A nanobody against L-allo-threonine dehydrogenase

The target, from the L-allo-threonine dehydrogenase of Gammaproteobacteria: MKTTTALVTGATAGFGLAICKKLIEAGYKVIGTGRRADRLAEIHSQLGNNFLPLAFDIRDEQATINALSTLPEGWQAVDLLVNNAGLALD

The starting nanobody, numbered sequentially rather than by antibody convention: QVKLEESGGGLVQAGGSLRLSCAASGRTGDILAIGWFRQTPGKERELVAAIIRIRGLIHYADSVKGRFTISRDNAKSTVYLQMNSLKPEDTAVYYCAARLRNSPKIYWGPGTQVTVSS

Modelled complex:
Amino acid sequence: MKTTTALVTGATAGFGLAICKKLIEAGYKVIGTGRRADRLAEIHSQLGNNFLPLAFDIRDEQATINALSTLPEGWQAVDLLVNNAGLALD
Amino acid sequence: QVKLEESGGGLVQAGGSLRLSCAASGRTGDILAIGWFRQTPGKERELVAAIIRIRGLIHYADSVKGRFTISRDNAKSTVYLQMNSLKPEDTAVYYCAARLRNSPKIYWGPGTQVTVSS
Repeated sequence: MKTTTALVTGATAGFGLAICKKLIEAGYKVIGTGRRADRLAEIHSQLGNNFLPLAFDIRDEQATINALSTLPEGWQAVDLLVNNAGLALD
Repeated sequence: QVKLEESGGGLVQAGGSLRLSCAASGRTGDILAIGWFRQTPGKERELVAAIIRIRGLIHYADSVKGRFTISRDNAKSTVYLQMNSLKPEDTAVYYCAARLRNSPKIYWGPGTQVTVSS
């Protein structure tokens, strides 16, 4: 299978962090989102280049749109959404 | 909504084994992740093991790798935690927990005490 890019909401602890780790181990590229940029950066340093931290408040529609529009080349085609935070993204 | 109920806790000697069960009911088809957390007094709950309903991926905390095994039955309504080679440090209240897809809520069971004596 070709490389799949997943977006995992609520990525900084608990089930969300575990999902990120296991997806990366399974060959996914993972965009991890949450409100705490400092925590996401720490996770990035631990998980490496297959983890992309993306900090924003998912409840804020404009912040969400802005954050997603800043995804770098190679990360823009999200194939799997893991809505661990449980908030709507559309 | 999902209801979770643990069983199988108890007192066991160090080096022994114990098997926890978590019966799940309700909208179990929506479960994204289900597993076990543990908590000692004064500390936050620690994720111990989880089944992630994405390609059957399984996560273990480093402290339990090789000793604990999480599994589920074919009916997918019960999740088990087989705990082998138990240490006094494993003493805690163990909680079954589940995260549903597209829900902000974590569902928790009431917890079951595991006590490992030296």

The site comprised a helical face of the target from F15 to A26, strand residues L80 and V82, and loop residues including Y28, N83, N84 and G86. All structures and outcomes here were computed, not measured. Each round mutated the parent, meaning the best binder up to that point.

Round 1. I52R+I58L changed two CDR2 residues: I52 lay against target I19 and K22, and the backbone of I58 hydrogen-bonded to K22. This sequence was predicted to bind far more loosely and was dropped. No reliable pose emerged, but arginine may have been unwelcome between a hydrophobic side chain and a lysine.

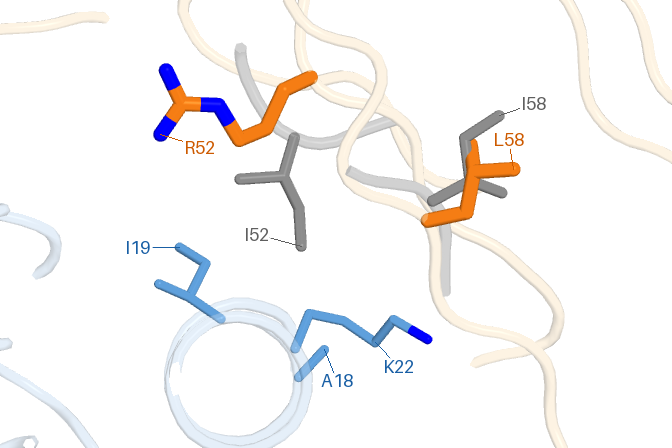
I52R+I58L laid onto the parent's pose near target A18, I19 and K22, with old side chains gray, new ones orange and target residues blue. Only one of the repeated predictions is pictured each time, with dashes for its possible hydrogen bonds; the text follows the consensus of the predictions, so the two can differ.

Round 2. A50L+I54Y enlarged the residues touching target F15 and V82, respectively. Predicted binding fell steeply, and the parent stayed. The placement was uncertain; either larger side chain could have crowded the interface.

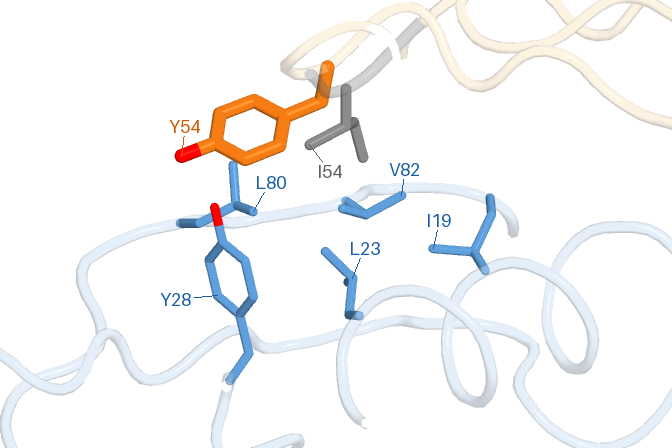
I54Y with target I19, L23, Y28, L80 and V82.

Round 3. G29S+R53S+R99L replaced two residues without steady contacts, plus CDR3's R99, which touched target F15 and hydrogen-bonded to N84. With these, the binder was predicted to hold more firmly, and it became the parent. L99 kept both neighbors without the hydrogen bonds. Binder I106 gained F15, while L32 lost I19 and I54 lost V82. Leucine plausibly suited the aromatic ring, though the serines may have contributed.

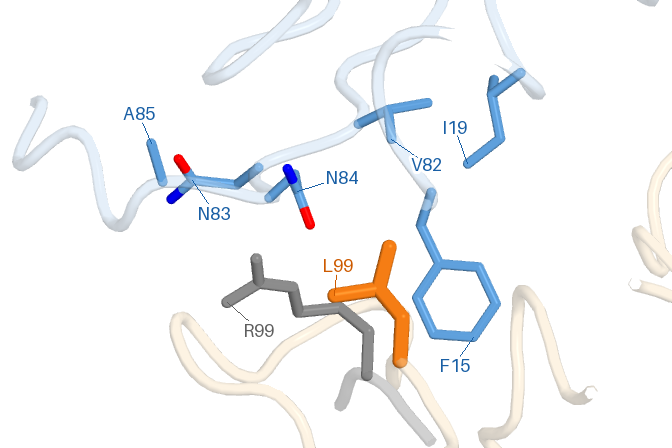
R99L with target F15, I19, V82, N83, N84 and A85.

Round 4. I52M+H59I altered I52, beside target I19 and K22, and H59, beside A18 and K22. The variant was expected to bind much more loosely and was discarded. It had no dependable pose. Both replacements were hydrophobic, so shape may have mattered more than greasiness along this helix.

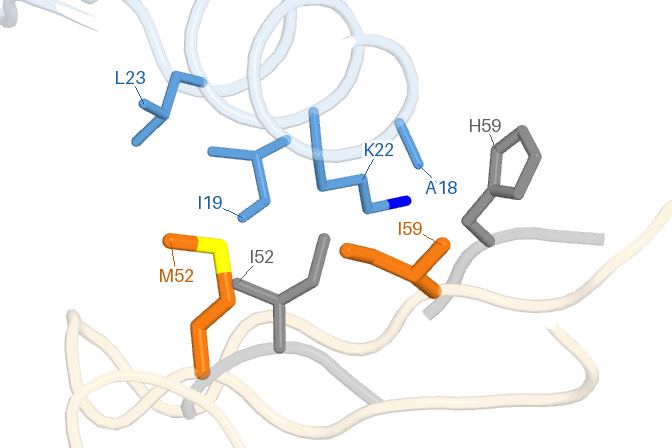
I52M+H59I with target A18, I19, K22 and L23.

Round 5. H59I+L99H exchanged the histidine against target A18 and K22 and the leucine against F15 and N84. Computed binding dropped sharply, leaving the parent in place. The complex could not be modelled with confidence. A second loss involving H59I cast suspicion on it, although it was never tested alone.

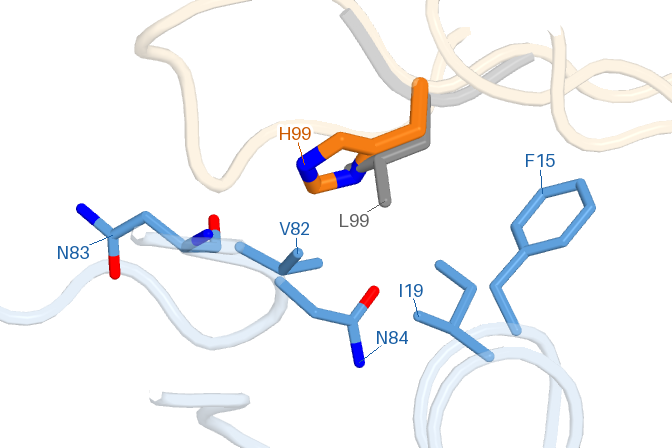
L99H laid onto the parent's pose near target F15, I19, V82, N83 and N84.

Round 6. A33F+I58D+I106D changed two residues touching target F15, along with I58, the backbone partner of K22. The binder's predicted hold was far weaker, and the set was rejected. No clear pose resulted. Extra bulk at 33 or a carboxylate at 106 could each have disturbed the nonpolar surroundings of F15.

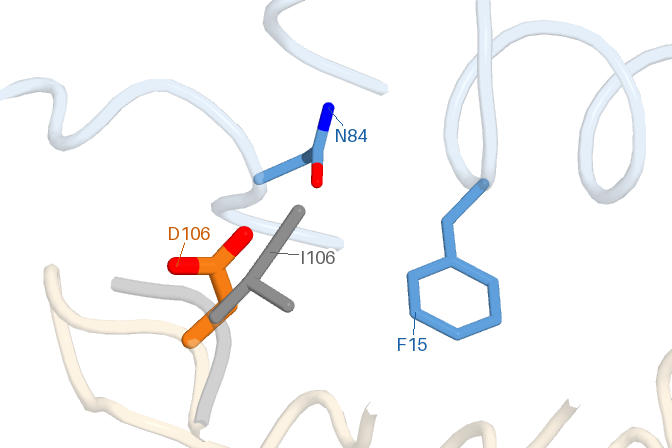
I106D laid onto the parent's pose near target F15 and N84.

Round 7. G56D+S103D replaced G56, which had no steady contact, and S103, which only grazed target N83. The sequence was predicted to bind more tightly and became the parent. Neither aspartate made a lasting contact, so the contacts did not explain the gain.

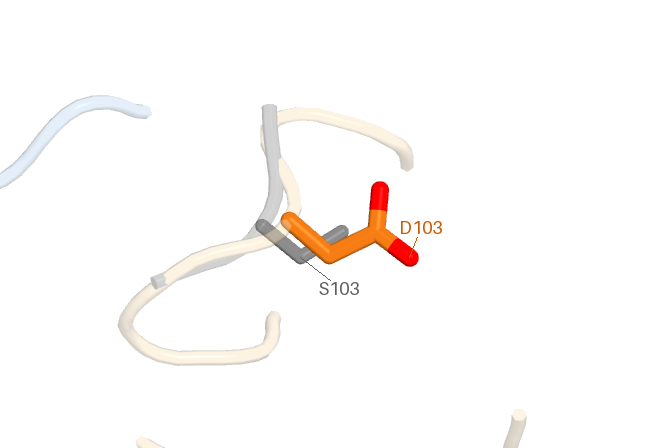
S103D, with no target residue close enough to be drawn.

Round 8. R55E+R101S removed one arginine resting on target Y28 and another with no steady partner. Predicted binding was about level, and the parent was retained. E55 kept the Y28 contact and added a hydrogen bond to it, suggesting that this position did not need a positive charge.

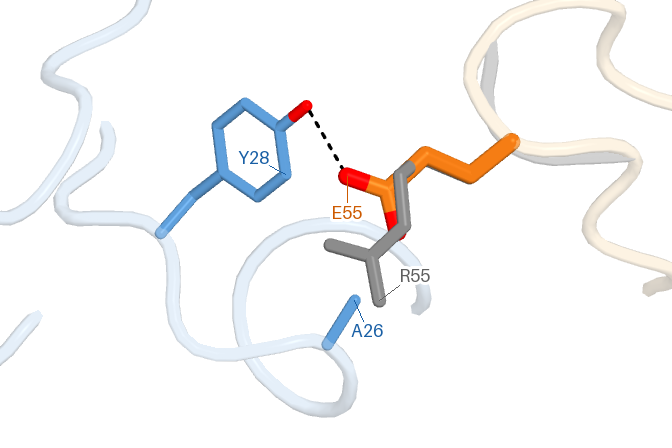
R55E with target A26 and Y28.

Round 9. G35A+L57F+A98S changed two small residues that brushed target F15, and L57, which lay across K22, L23 and A26. The binder was expected to hold far less firmly and was set aside. Its position was poorly defined. All three residues had grown, making crowding a possible cause.

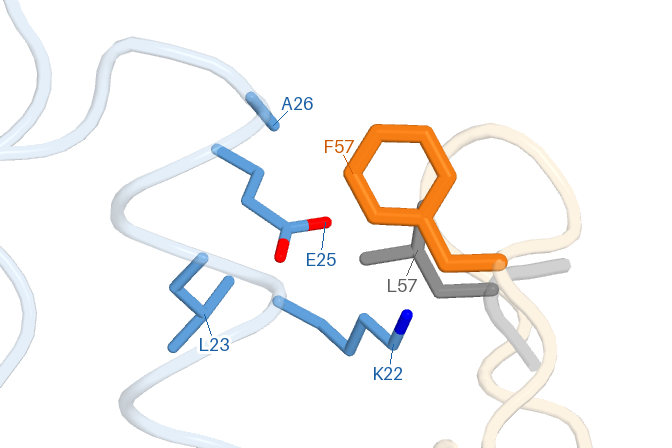
L57F with target K22, L23, E25 and A26.

Round 10. I58P+P104V introduced a proline at the backbone hydrogen bond to target K22 and removed one lying against G86. Modelled binding was much looser, so neither was kept. There was no trustworthy pose. Proline lacks an amide hydrogen and restricts the backbone, so this pair may have reshaped either loop.

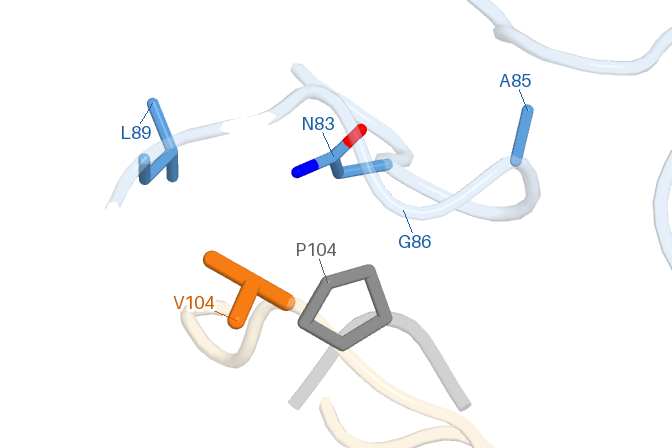
P104V with target N83, A85, G86 and L89.

Round 11. I34L+L99I+P104R changed I34, in marginal contact with target F15; L99, against F15 and N84; and P104, against G86. Predicted binding went down, and the parent stood. L34 remained marginal, I99 kept F15 but lost N84, and R104 formed a backbone-to-backbone hydrogen bond with G86. Branching nearer the backbone may have limited the reach of residue 99.

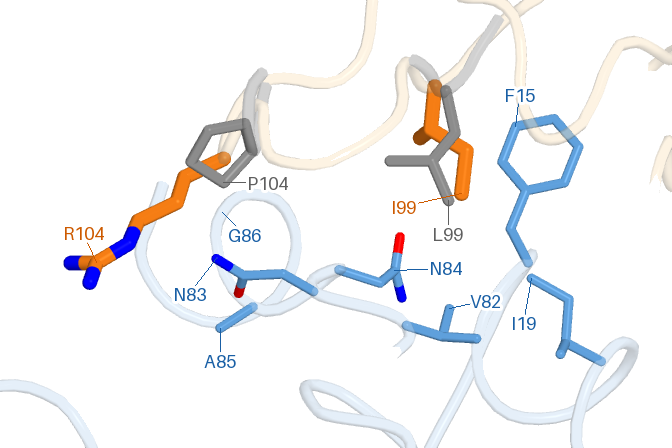
L99I+P104R with target F15, I19, V82, N83, N84, A85 and G86.

Round 12. D56G+L99K+K105R changed two residues without steady contacts and the leucine against target F15 and N84. The binder was predicted to hold about as firmly, and the parent was kept. K99 touched both residues and hydrogen-bonded to the N84 backbone, its methylenes probably standing in for leucine. Elsewhere, contacts were traded: binder L32 gained I19 and N84, I54 moved from L23 to V82, F37 lost G14, and I106 lost F15.

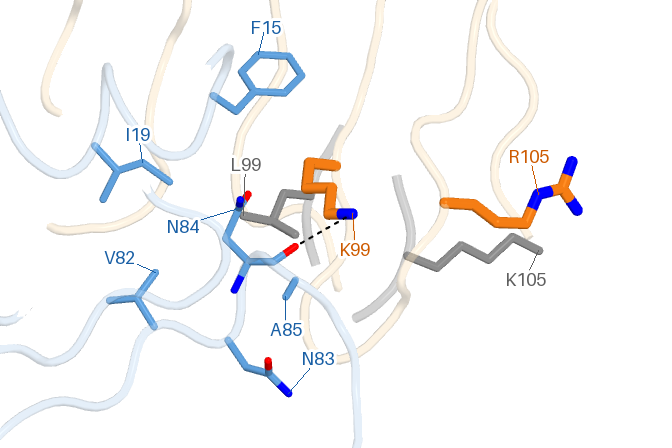
L99K+K105R with target F15, I19, V82, N83, N84 and A85.

Round 13. A33Y+H59W put large aromatics in place of the alanine against target F15 and the histidine against A18 and K22. This sequence was computed to bind far more loosely and was dropped. No convincing pose was found. As in round 6, position 33 may have lacked room for a ring, though tryptophan could also have been too large.

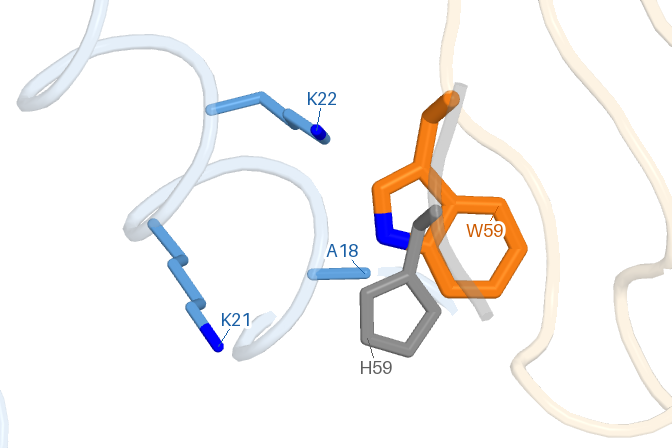
H59W with target A18, K21 and K22.

Round 14. I52D+L57P+I58F changed three CDR2 neighbors of target K22; I52 also touched I19, and L57 touched L23 and A26. Predicted binding fell heavily, and none was adopted. The binding mode was unresolved. Any attraction between aspartate and lysine was perhaps outweighed by lost hydrophobic contact or a distorted loop.

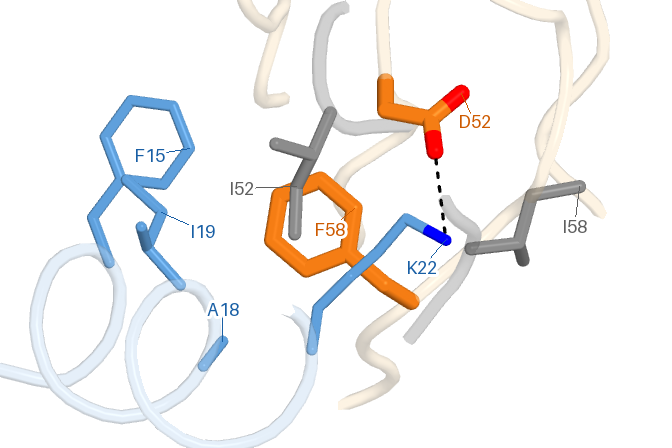
I52D+I58F with target F15, A18, I19 and K22.

Round 15. L57Q+L99G replaced the leucines against target K22, L23 and A26 and against F15 and N84. The expected hold was far weaker, so the parent remained. The variant could not be placed reliably. Stripping nonpolar surface from both CDR2 and CDR3 was a likely cause.

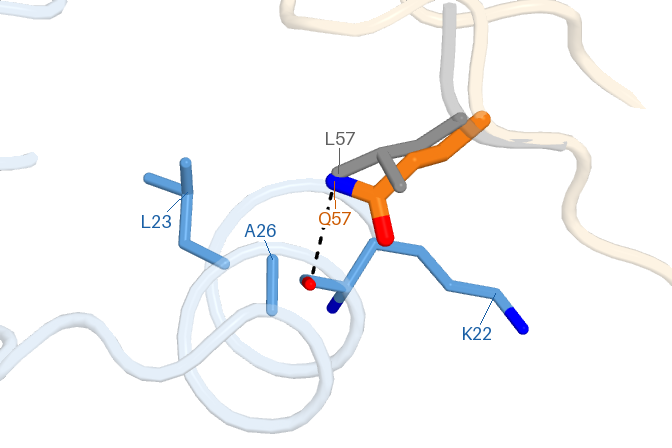
L57Q with target K22, L23 and A26.

Round 16. R55V+H59Y changed the arginine on target Y28 and the histidine against A18 and K22. The sequence was predicted to bind more tightly and became the parent. V55 touched K22 and A26 as well as Y28, and Y59 kept the histidine's partners. Binder L57 traded L23 and A26 for E25, and P104 gained N83. Valine may have nestled closer to the helix, while tyrosine offered a flat ring smaller than tryptophan's; their contributions were not separated.

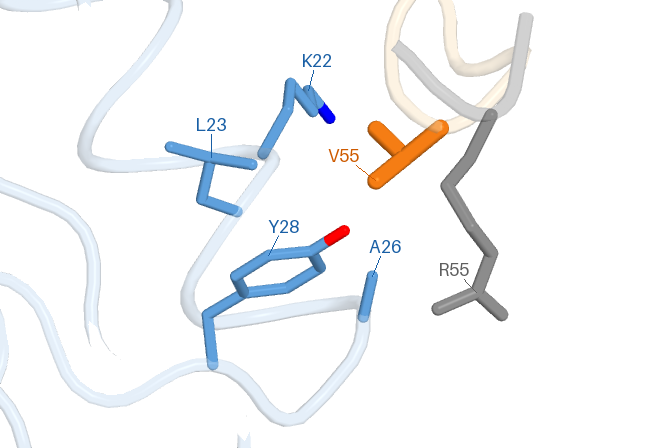
R55V with target K22, L23, A26 and Y28.

The best design overall came from round 16 and carried G29S+R53S+R55V+G56D+H59Y+R99L+S103D. Its predicted binding was far better than the starting nanobody's, with moderate confidence in the modelled interface.

The final sequence: QVKLEESGGGLVQAGGSLRLSCAASGRTSDILAIGWFRQTPGKERELVAAIISIVDLIYYADSVKGRFTISRDNAKSTVYLQMNSLKPEDTAVYYCAALLRNDPKIYWGPGTQVTVSS

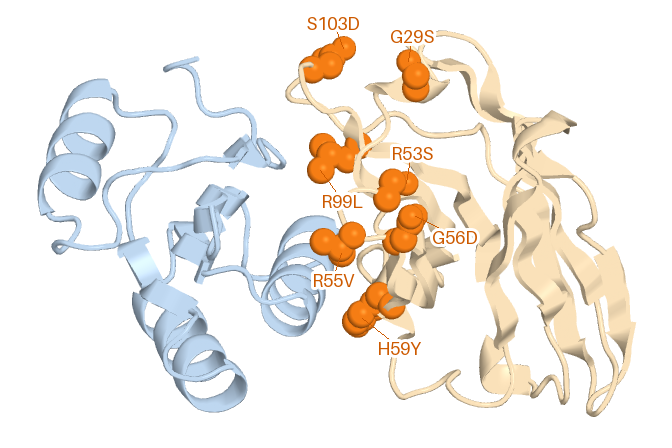
The final complex, with the target pale blue, the binder pale orange and side chains that differ from the start as orange spheres.

The predictions favored a largely nonpolar enclosure for target F15: small alanines at binder positions 33, 50 and 97, with F37, L47 and I106 around them. Position 99 seemed to want a side chain reaching both F15 and N84, with leucine preferred and lysine apparently tolerated. Nearby, P104 covered target N83 and G86, and L32 met V82.

Along the target helix, the predictions favored aliphatic residues at binder positions 52, 54, 55 and 57, a single aromatic ring at 59, and the backbone hydrogen bond from I58 to target K22. Extra side-chain hydrogen bonds brought no evident advantage. The changes to avoid, with the caveat that all were tested in combination, were added bulk or acidic groups around F15, replacement of I52, L57, I58 or P104, isoleucine or tryptophan at 59, and glycine, histidine or isoleucine at 99.